# Shaping a nanobody against an archaeal calcineurin-like phosphoesterase

The target is an archaeal protein containing a calcineurin-like phosphoesterase domain, and the sequence used here may cover just one domain. The binder is a 122-residue nanobody.

Target sequence: MFRYRRKILFEIRKDDWIISDTHFFHNNIIKYCGRPQNHDDLMIYNWNRLVQPSNRIIHGGDLLWSAKDKFLEILPMLRGEKFILVGGNHDKGKRKFIESCGFTFLEEKDLTYNKDGIRILFTHRPIIDNRKIFRGNNVYNVHGHIHEKSMESSKYINICVEHYNYRPIQFSEILKRIRRSKNGSRRC

Starting nanobody: QVQLQESGGGLVQAGGSLRLSCAVSGSGFTINLGGWYRQAPGKQREFVASILSDGYTAYRDSVKGRFTISRDNAKNTVYLQMNSLKPEDTAVYYCNAGVRYLRDGGEASRYWGQGTQVTVSS

This is the structural model for those sequences.
């Protein structure tokens, strides 16, 4: 099929859950990023204790390494009504598989939030072009990819599981963190 | 609205066979993932088998060689052929389906059936 497909704009909601860089069943990530040995079980546990059956989950990319069978085993046990994924480094060659698992696969520009004087640019990798992030007072970057590391500015919100004790974070919590940084130099 | 209806469960003697069916009702979608899960009393729901739209299959180790998952896209139906049944296969069997809607955007959703009882007597 060679037809141009119309792009979908997906507006994130306050009650949506966000998780990123899960790397499900990627044993080497334990050493590379200092993860607990039980990181897969911990992420599954945290996902299911927090996410309600009617909630949406937005995955920031790098869902799994190579273990399709292991992921298919746990997939229907993960709570949530709708699964959305913004493609990451390791997801590119797996788009068809990820979509067959029931994820809506988005490009970065298709996930949006621009409300109440806050604009969020959602990307898998942090934005390094300062013209995009620092020209507006109220522009913020929600990103994954760099795991336990951090960008130096409060305009960056790293959503990798390493920063949240291997749990999803609700978008309302991200907004609260942004508002605190807008109103002062306080860090949470 | 997509709904899943399991059928084909029942009582069977050890060594026997059953064929489970999961009919996915509705239109305007493709089934990307079909799966079967089971839950015995007092236990957690466990994976049995799954099949993707491209025919890729995965099985729980304890059922490999005895169970076969398949699909009929024309009927929007996923099947589980269960042969050489054992008493430990006794459980409620649940169908799970991931669908992708054909409308603009191609949104995906996941659905569970209500379950069908399989009882294997010794």
């Amino acid at each position: 099929m060679f037809r141009y497909r119309r792009k979908i704009l997906f507006e994130i909601r306050k009650d949506d859950w966000i998780i990123s860089d899960t790397h499900f069943f990627h044993n080497n990530i334990i050493k590379y990023c200092g993860r607990p040995q039980n990181h897969d079980d911990l992420m599954i546990y945290n996902w299911n204790r927090l996410v309600q059956p009617s909630n949406r989950i937005i995955h920031g990319g790098d869902l799994l390494w190579s273990a399709k069978d292991k992921f298919l085993e746990i997939l229907p046990m993960l709570r949530g009504e709708k699964f959305i994924l913004v493609g990451g480094n390791h997801d590119k060659g797996k788009r068809k598989f990820i979509e067959s698992c029931g994820f809506t696969f988005l490009e970065e520009k298709d996930l949006t939030y621009n409300k109440d004087g806050i604009r969020i640019l959602f990307t898998h990798r942090p934005i390094i072009d300062n013209r995009k992030i620092f020209r507006g007072n109220n522009v913020y970057n929600v990103h994954g990819h760099i795991h336990e590391k951090s960008m130096e500015s409060s305009k960056y919100i790293n959503i990798c599981v390493e920063h949240y004790n291997y749990r999803p974070i609700q978008f309302s919590e991200i907004l609260k963190r942004i508002r605190r940084s807008k109103n002062g130099s306080r860090r949470c | 609205q997509v709904q899943l209806q399991e059928s084909g469960g029942g009582l069977v003697q050890a060594g026997g066979s059953l064929r489970l069916s999961c009919a996915v009702s509705g239109s305007g979608f493709t089934i990307n993932l079909g799966g079967w899960y089971r839950q015995a009393p007092g236990k957690q729901r466990e994976f049995v088998a799954s099949i993707l739209s491209d025919g890729y299959t995965a099985y729980r180790d304890s059922v490999k060689g005895r169970f076969t998952i398949s699909r009929d896209n024309a009927k929007n139906t996923v099947y589980l052929q269960m042969n050489s049944l054992k008493p430990e296969d006794t459980a409620v069997y649940y169908c799970n389906a991931g669908v992708r809607y054909l409308r603009d955007g191609g949104e995906a959703s996941r659905y569970w059936g209500q379950g069908t009882q399989v009882t294997v007597s010794s």

The site includes two helical stretches of the target, one from Asp69 to Met77 and another around Glu99 to Cys101. Each leads through a loop into a strand, the first carrying Lys82 and Phe83 and the second Thr104. The nanobody meets this surface with its three CDR loops and part of its framework. Numbering runs sequentially along each chain and follows no antibody scheme.

All structures and outcomes here come from computation, and no affinity has been measured. Each candidate is made from, and compared with, the best design so far, called the baseline.

## Candidate 1: Tyr56Arg and Asp104His

The binder's Tyr56, in CDR2, hydrogen-bonds to target Asp69 and rests against target Leu72. Its Asp104, in CDR3, has no lasting contact.

The candidate ranks far lower and is dropped. It has no reliable placement on the target, so its contacts cannot be read. Arginine might seem a natural partner for aspartate, but it may be a poor substitute for a ring lying against leucine. The histidine could also be responsible.

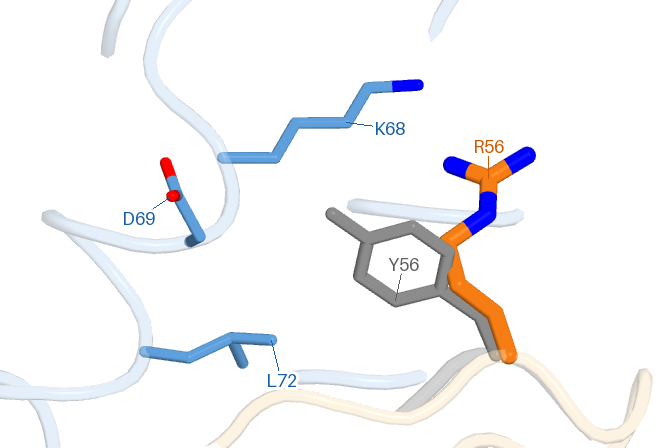
Tyr56Arg near target Lys68, Asp69 and Leu72, with the old side chain gray, the new one orange and target residues blue. Dashes in these pictures mark polar contacts in a single prediction; the description keeps to bonds found in a majority of the models.

## Candidate 2: Asn32Pro and Ser109Tyr

In CDR1, Asn32 hydrogen-bonds to the backbone of target Glu99 and touches target Ser100. In CDR3, Ser109 hydrogen-bonds to target Lys82.

This pair is predicted to bind much worse, with no dependable pose. Proline cannot donate a hydrogen bond and constrains the loop, while tyrosine puts its hydroxyl much farther out than serine does. Either could disrupt the fit.

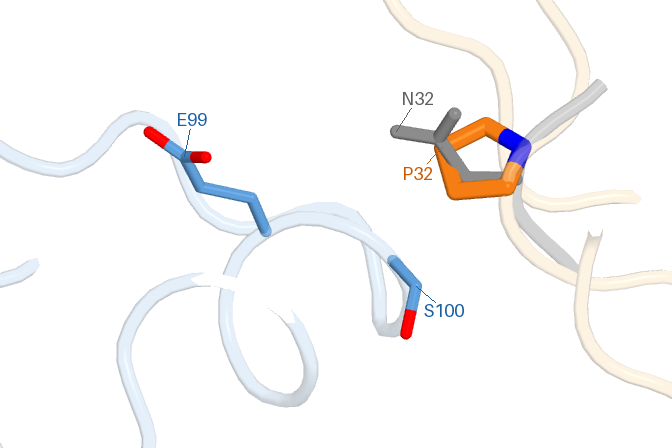
Asn32Pro, overlaid on the baseline pose, with target Glu99 and Ser100.

## Candidate 3: Gly105Val

The binder's Gly105 lies in CDR3 and makes no persistent contact.

The ranking is essentially unchanged, so the baseline stays. Valine finds no steady partner either, although the neighboring binder Gly106 gains a backbone hydrogen bond to target Thr104. The loop seems to tolerate a branched side chain here without profiting from it.

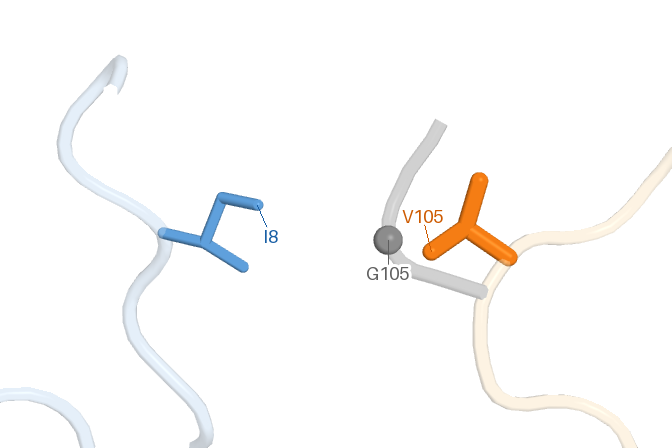
Gly105Val with target Ile8.

## Candidate 4: Tyr56Asn and Asp104His

Asparagine replaces the binder tyrosine that meets target Asp69 and Leu72, and histidine again replaces the binder's unengaged Asp104.

These changes are expected to hurt badly, and the model cannot place the nanobody with confidence. Asparagine can hydrogen-bond but lacks tyrosine's reach and broad face. Because candidate 1 also contains Asp104His, the two positions cannot be judged separately.

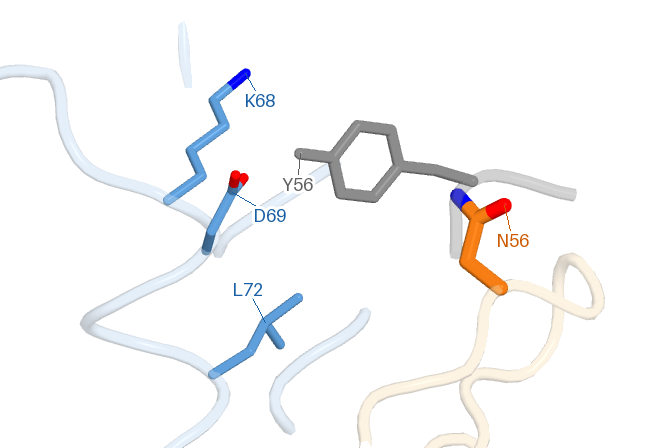
Tyr56Asn beside target Lys68, Asp69 and Leu72.

## Candidate 5: Ser50Ile and Arg110Trp

Ser50, in CDR2, only grazes target Leu72. Arg110, in CDR3, hydrogen-bonds to the backbone of target Leu75, Leu78 and Gly80 and lies against Phe83.

The result ranks far below the baseline, without a trustworthy pose. Arginine's guanidinium group can donate hydrogen bonds in several directions, which suits the carbonyls exposed where a helix ends. Tryptophan cannot reproduce that arrangement, making it the likelier cause, though the isoleucine may contribute.

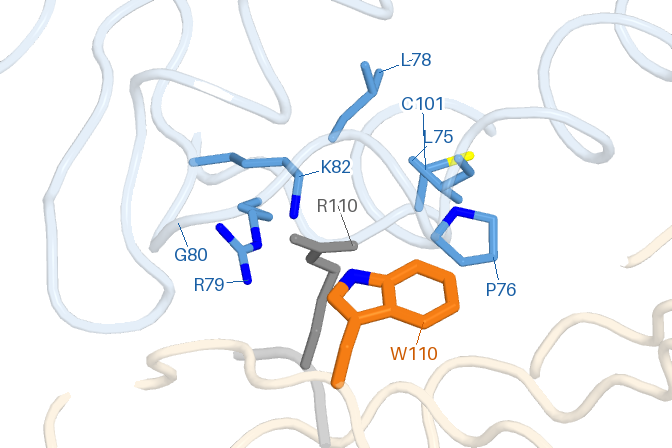
Arg110Trp among target Leu75, Leu78, Gly80 and their neighbors.

## Candidate 6: Leu52His and Gly106Tyr

The binder's Leu52, in CDR2, nestles against target Leu72 and Phe97. Gly106, in CDR3, has no stable contact.

Predicted binding is much worse, and no convincing complex emerges. A polar ring may fit this greasy patch less well than leucine, or the loop may need glycine's flexibility at 106.

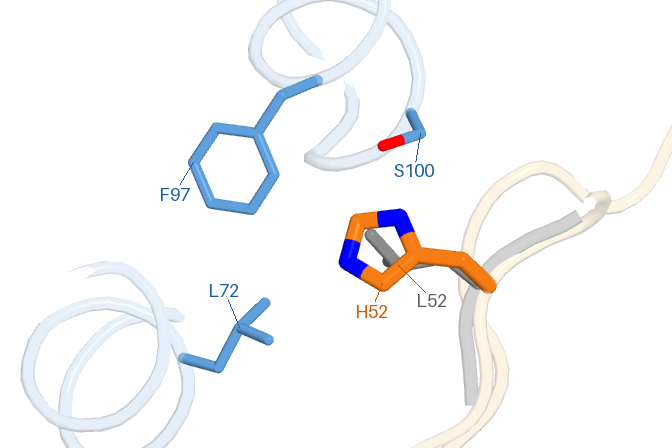
Leu52His, overlaid on the baseline pose, with target Leu72, Phe97 and Ser100.

## Candidate 7: Arg100Val and Gly105Ser

Both changes fall in CDR3, where Arg100 leans on target Glu99 and Gly105 has no regular partner.

The candidate ranks much lower, and its placement is uncertain. Since position 105 accepts valine, suspicion falls mainly on losing the long, positive arginine beside an acidic residue. Serine is not tested alone, however.

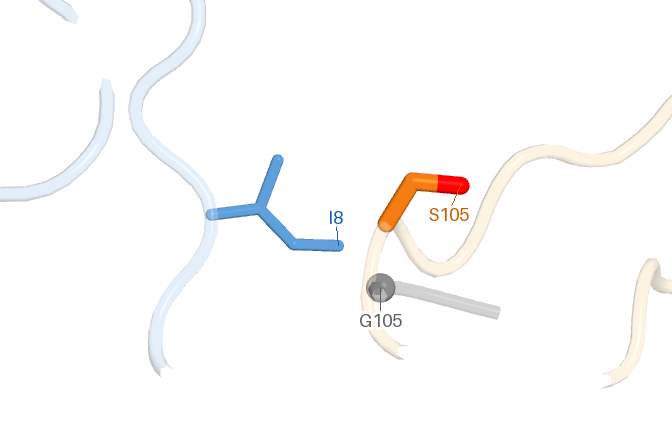
Gly105Ser, overlaid on the baseline pose, with target Ile8.

## Candidate 8: Tyr56Arg and Arg100Tyr

These changes exchange the residue types of binder Tyr56, which meets target Asp69 and Leu72, and binder Arg100, which meets target Glu99.

The exchange is predicted to bind far worse and yields no reliable pose. Here Tyr56Arg accompanies a large drop without Asp104His, which strengthens the case for the tyrosine. The loss of Arg100 remains an alternative explanation.

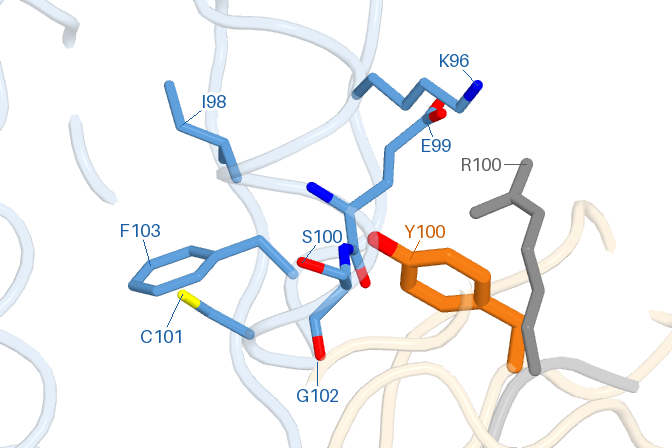
Arg100Tyr, overlaid on the baseline pose, with target Lys96, Glu99, Ser100 and nearby residues.

## Candidate 9: Gly98Ala and Ser109Thr

Each change adds a methyl group in CDR3. Gly98 has no steady contact, and Ser109 hydrogen-bonds to target Lys82.

This candidate ranks higher and becomes the baseline. Ala98 touches target Gly102, while Thr109 keeps the Lys82 bond and adds contact with target Glu81. The binder's Arg110 also gains a backbone-to-backbone hydrogen bond with Glu81.

Elsewhere, binder Tyr37 loses its bond to target Leu72 and its contact with Pro76. Binder Ala58 shifts from target Asp69 to Leu72, and binder Tyr56 sits closer against Asp69. The methyl groups plausibly fill small gaps while preserving the hydroxyl at 109, but neither can take sole credit.

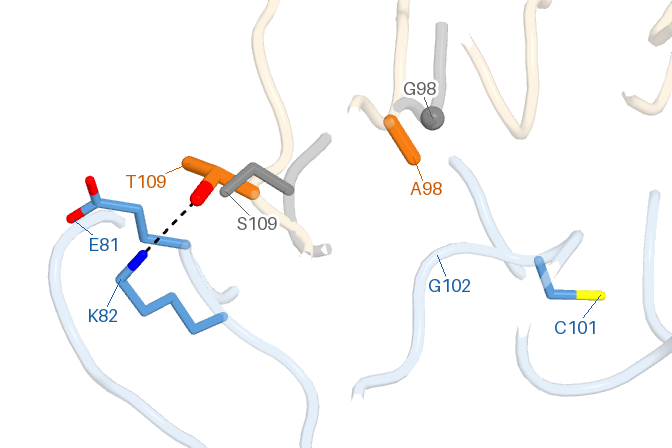
Ser109Thr and Gly98Ala with target Glu81, Lys82, Cys101 and Gly102.

## Candidate 10: Ser53Tyr

Ser53, in CDR2, just brushes target Ser100.

The change makes no appreciable difference to the ranking and is not kept. Tyrosine forms no lasting contact, suggesting that extra bulk here has little to engage.

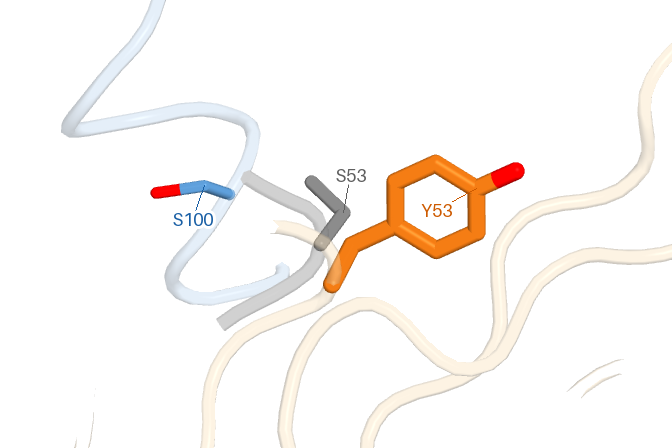
Ser53Tyr near target Ser100.

## Candidate 11: Ala108Gln

Ala108, in CDR3, touches target Gly102 and forms a backbone hydrogen bond with target Thr104.

The glutamine version is predicted to bind better and is carried forward. It retains those interactions, adds contact with target Phe103 and hydrogen-bonds to the backbone of target Glu99 and Phe103. Binder Asn96 loses its contact with target Pro76.

With only one change, the gain belongs to glutamine. The likely reason is that its amide, which both donates and accepts hydrogen bonds, reaches backbone groups that alanine leaves unpaired.

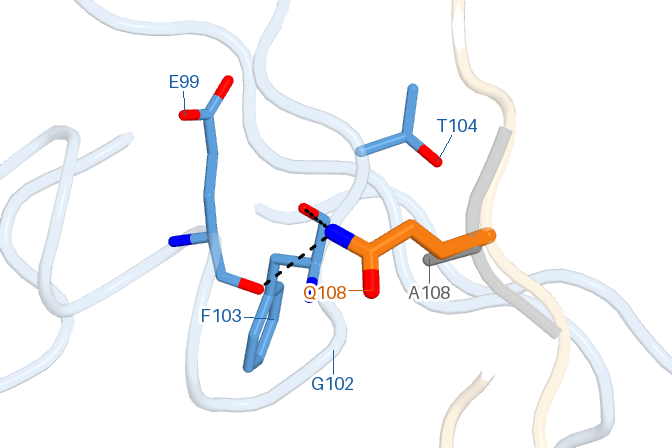
Ala108Gln with target Glu99, Gly102, Phe103 and Thr104.

## Candidate 12: Gln108Leu and Thr109Tyr

The binder's Gln108 bonds to the target backbone at Glu99, Phe103 and Thr104. Its neighbor Thr109 touches target Glu81 and bonds to Lys82.

Together the replacements rank far lower, with no credible pose, and are discarded. Leucine has no amide, but neither does the earlier alanine, so that loss alone seems insufficient. Leucine's branching may fit poorly, and tyrosine at 109, also present in candidate 2, may be too large.

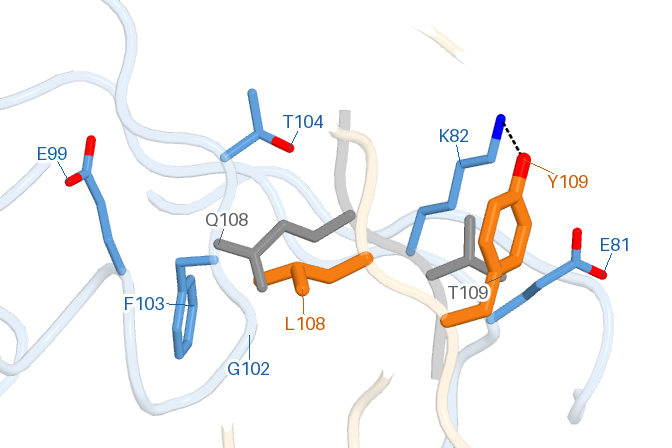
Gln108Leu and Thr109Tyr with target Glu81, Lys82, Glu99 and Gly102 to Thr104.

## Candidate 13: Leu52Phe and Tyr56Leu

In the current baseline, binder Leu52 contacts target Leu72, Phe97 and Ser100. Binder Tyr56 lies against target Lys68 and Leu72 and bonds to Asp69.

The pair is expected to hurt severely, and the pose becomes unreliable. Both new residues are hydrophobic, so that property alone appears inadequate. Phenylalanine, like histidine before it, may be the wrong shape at 52, while leucine at 56 lacks both ring and hydroxyl.

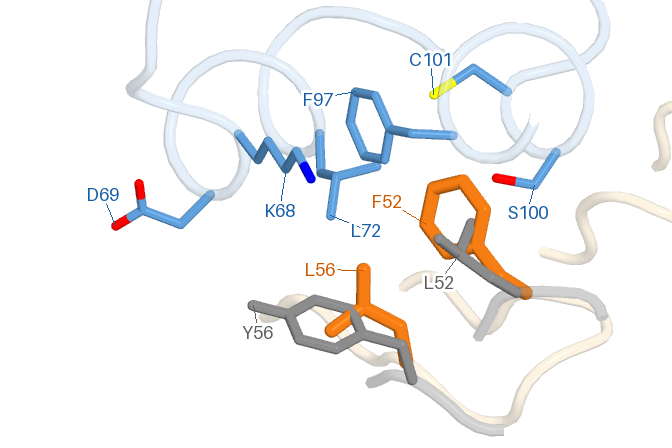
Leu52Phe and Tyr56Leu with target Lys68, Asp69, Leu72, Phe97 and Ser100.

## Candidate 14: Ala58Gly and Arg110Tyr

Ala58, in CDR2, touches target Leu72. Binder Arg110 bonds to the target backbone at Leu75, Leu78, Gly80 and Glu81 and rests against Glu81 and Phe83.

This candidate falls far down the ranking and cannot be placed reliably. As with tryptophan, an aromatic ring probably cannot replace arginine's spread of hydrogen-bond donors. Removing the methyl group at 58 may add to the loss.

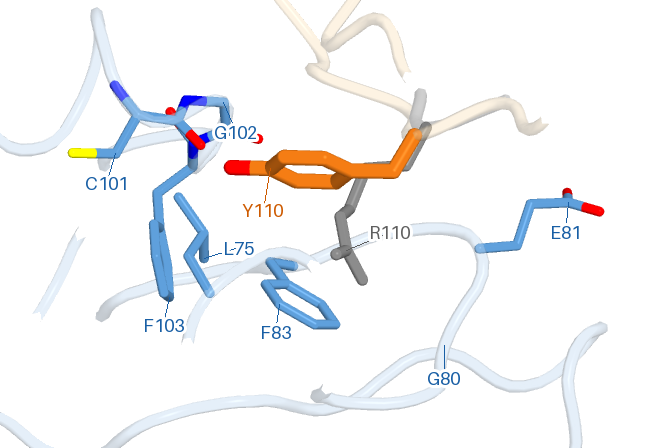
Arg110Tyr, overlaid on the baseline pose, with target Leu75, Gly80, Glu81 and Phe83.

## Candidate 15: Thr30Arg and Gln108Ala

Thr30, in CDR1, has no sustained contact. The second change restores alanine where the binder's glutamine bonds to the backbone of target Glu99 and Phe103.

Predicted binding is worse, and the baseline stands. Arg30 finds no partner. Ala108 keeps its contacts with target Gly102 and Phe103 and its backbone bond to Thr104, but the side-chain hydrogen bonds vanish. Binder Asn96 regains target Pro76. This largely reverses candidate 11 and supports the value of the amide, although Arg30 could play a part.

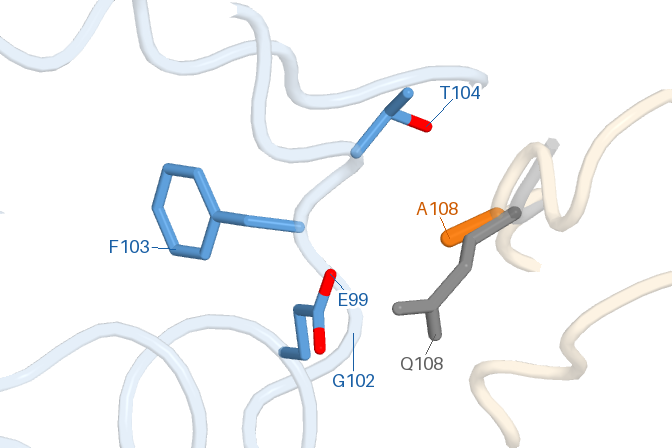
Gln108Ala with target Glu99, Gly102, Phe103 and Thr104.

## Candidate 16: Ser53Arg and Asn96Trp

The binder's Ser53 only skims target Ser100, and Asn96, at the base of CDR3, hardly reaches target Pro76.

The candidate ranks higher, and both changes are kept. Trp96 settles against target Leu75 and Pro76, Arg53 makes no steady contact, and binder Phe47 loses a contact with target Leu72. Tryptophan is the likelier source of the gain, since its broad ring can cover nonpolar helix surface, but it is not tested alone.

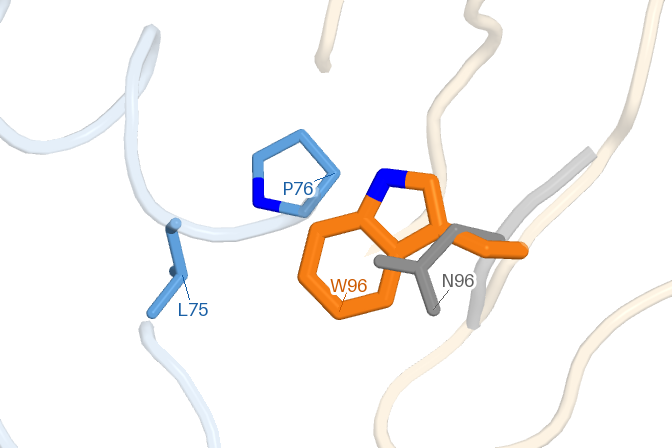
Asn96Trp with target Leu75 and Pro76.

## The final design

Candidate 16 is the best overall, carrying Ser53Arg, Asn96Trp, Gly98Ala, Ala108Gln and Ser109Thr. It ranks far above the starting nanobody, and its interface is predicted with confidence.

Final nanobody: QVQLQESGGGLVQAGGSLRLSCAVSGSGFTINLGGWYRQAPGKQREFVASILRDGYTAYRDSVKGRFTISRDNAKNTVYLQMNSLKPEDTAVYYCWAAVRYLRDGGEQTRYWGQGTQVTVSS

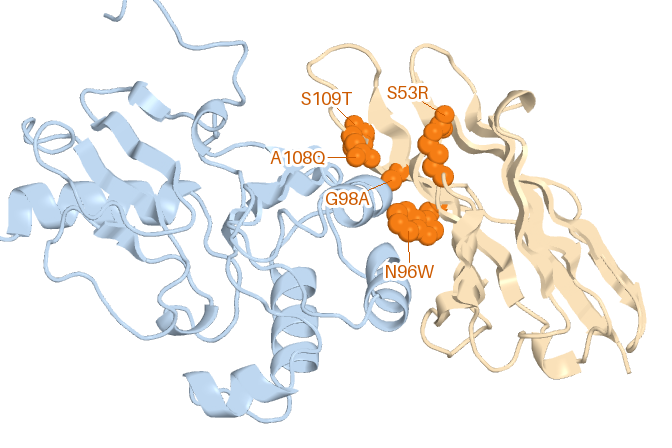
The final complex, with the target pale blue, the binder pale orange and side chains that differ from the start as orange spheres.

## What this target wants from a binder

The predictions favor a CDR3 that pairs with exposed target backbone. Glutamine at binder position 108 has the clearest support, bonding to target Glu99 and Phase-neighboring Phe103. Arginine at 110 serves the end of the helix at target Leu75 to Gly80. Between them, a small hydroxyl-bearing residue at 109 bonds to target Lys82, which also forms a salt bridge with binder Glu107.

Along the target helix from Asp69 to Met77, the models favor well-fitted packing. Binder Tyr56 offers a ring to Leu72 and a hydroxyl to Asp69, Ala58 touches Leu72, and Trp96 covers Leu75 and Pro76. Framework residues Tyr37, Arg45, Phe47 and Trp112 complete this face. At the other helix, binder Asn32 bonds to target Glu99, and binder Leu52 rests against Ser100.

The predictions argue against aromatic rings at binder positions 52, 109 and 110, proline at 32, and replacing Tyr56 or Arg100. These cautions all come from paired changes, so each is provisional. Added bulk at 53 or 105 brings no predicted benefit when tried alone. The favored changes preserve the existing side-chain hydrogen bonds of the CDR loops while reaching nearby backbone or nonpolar surface.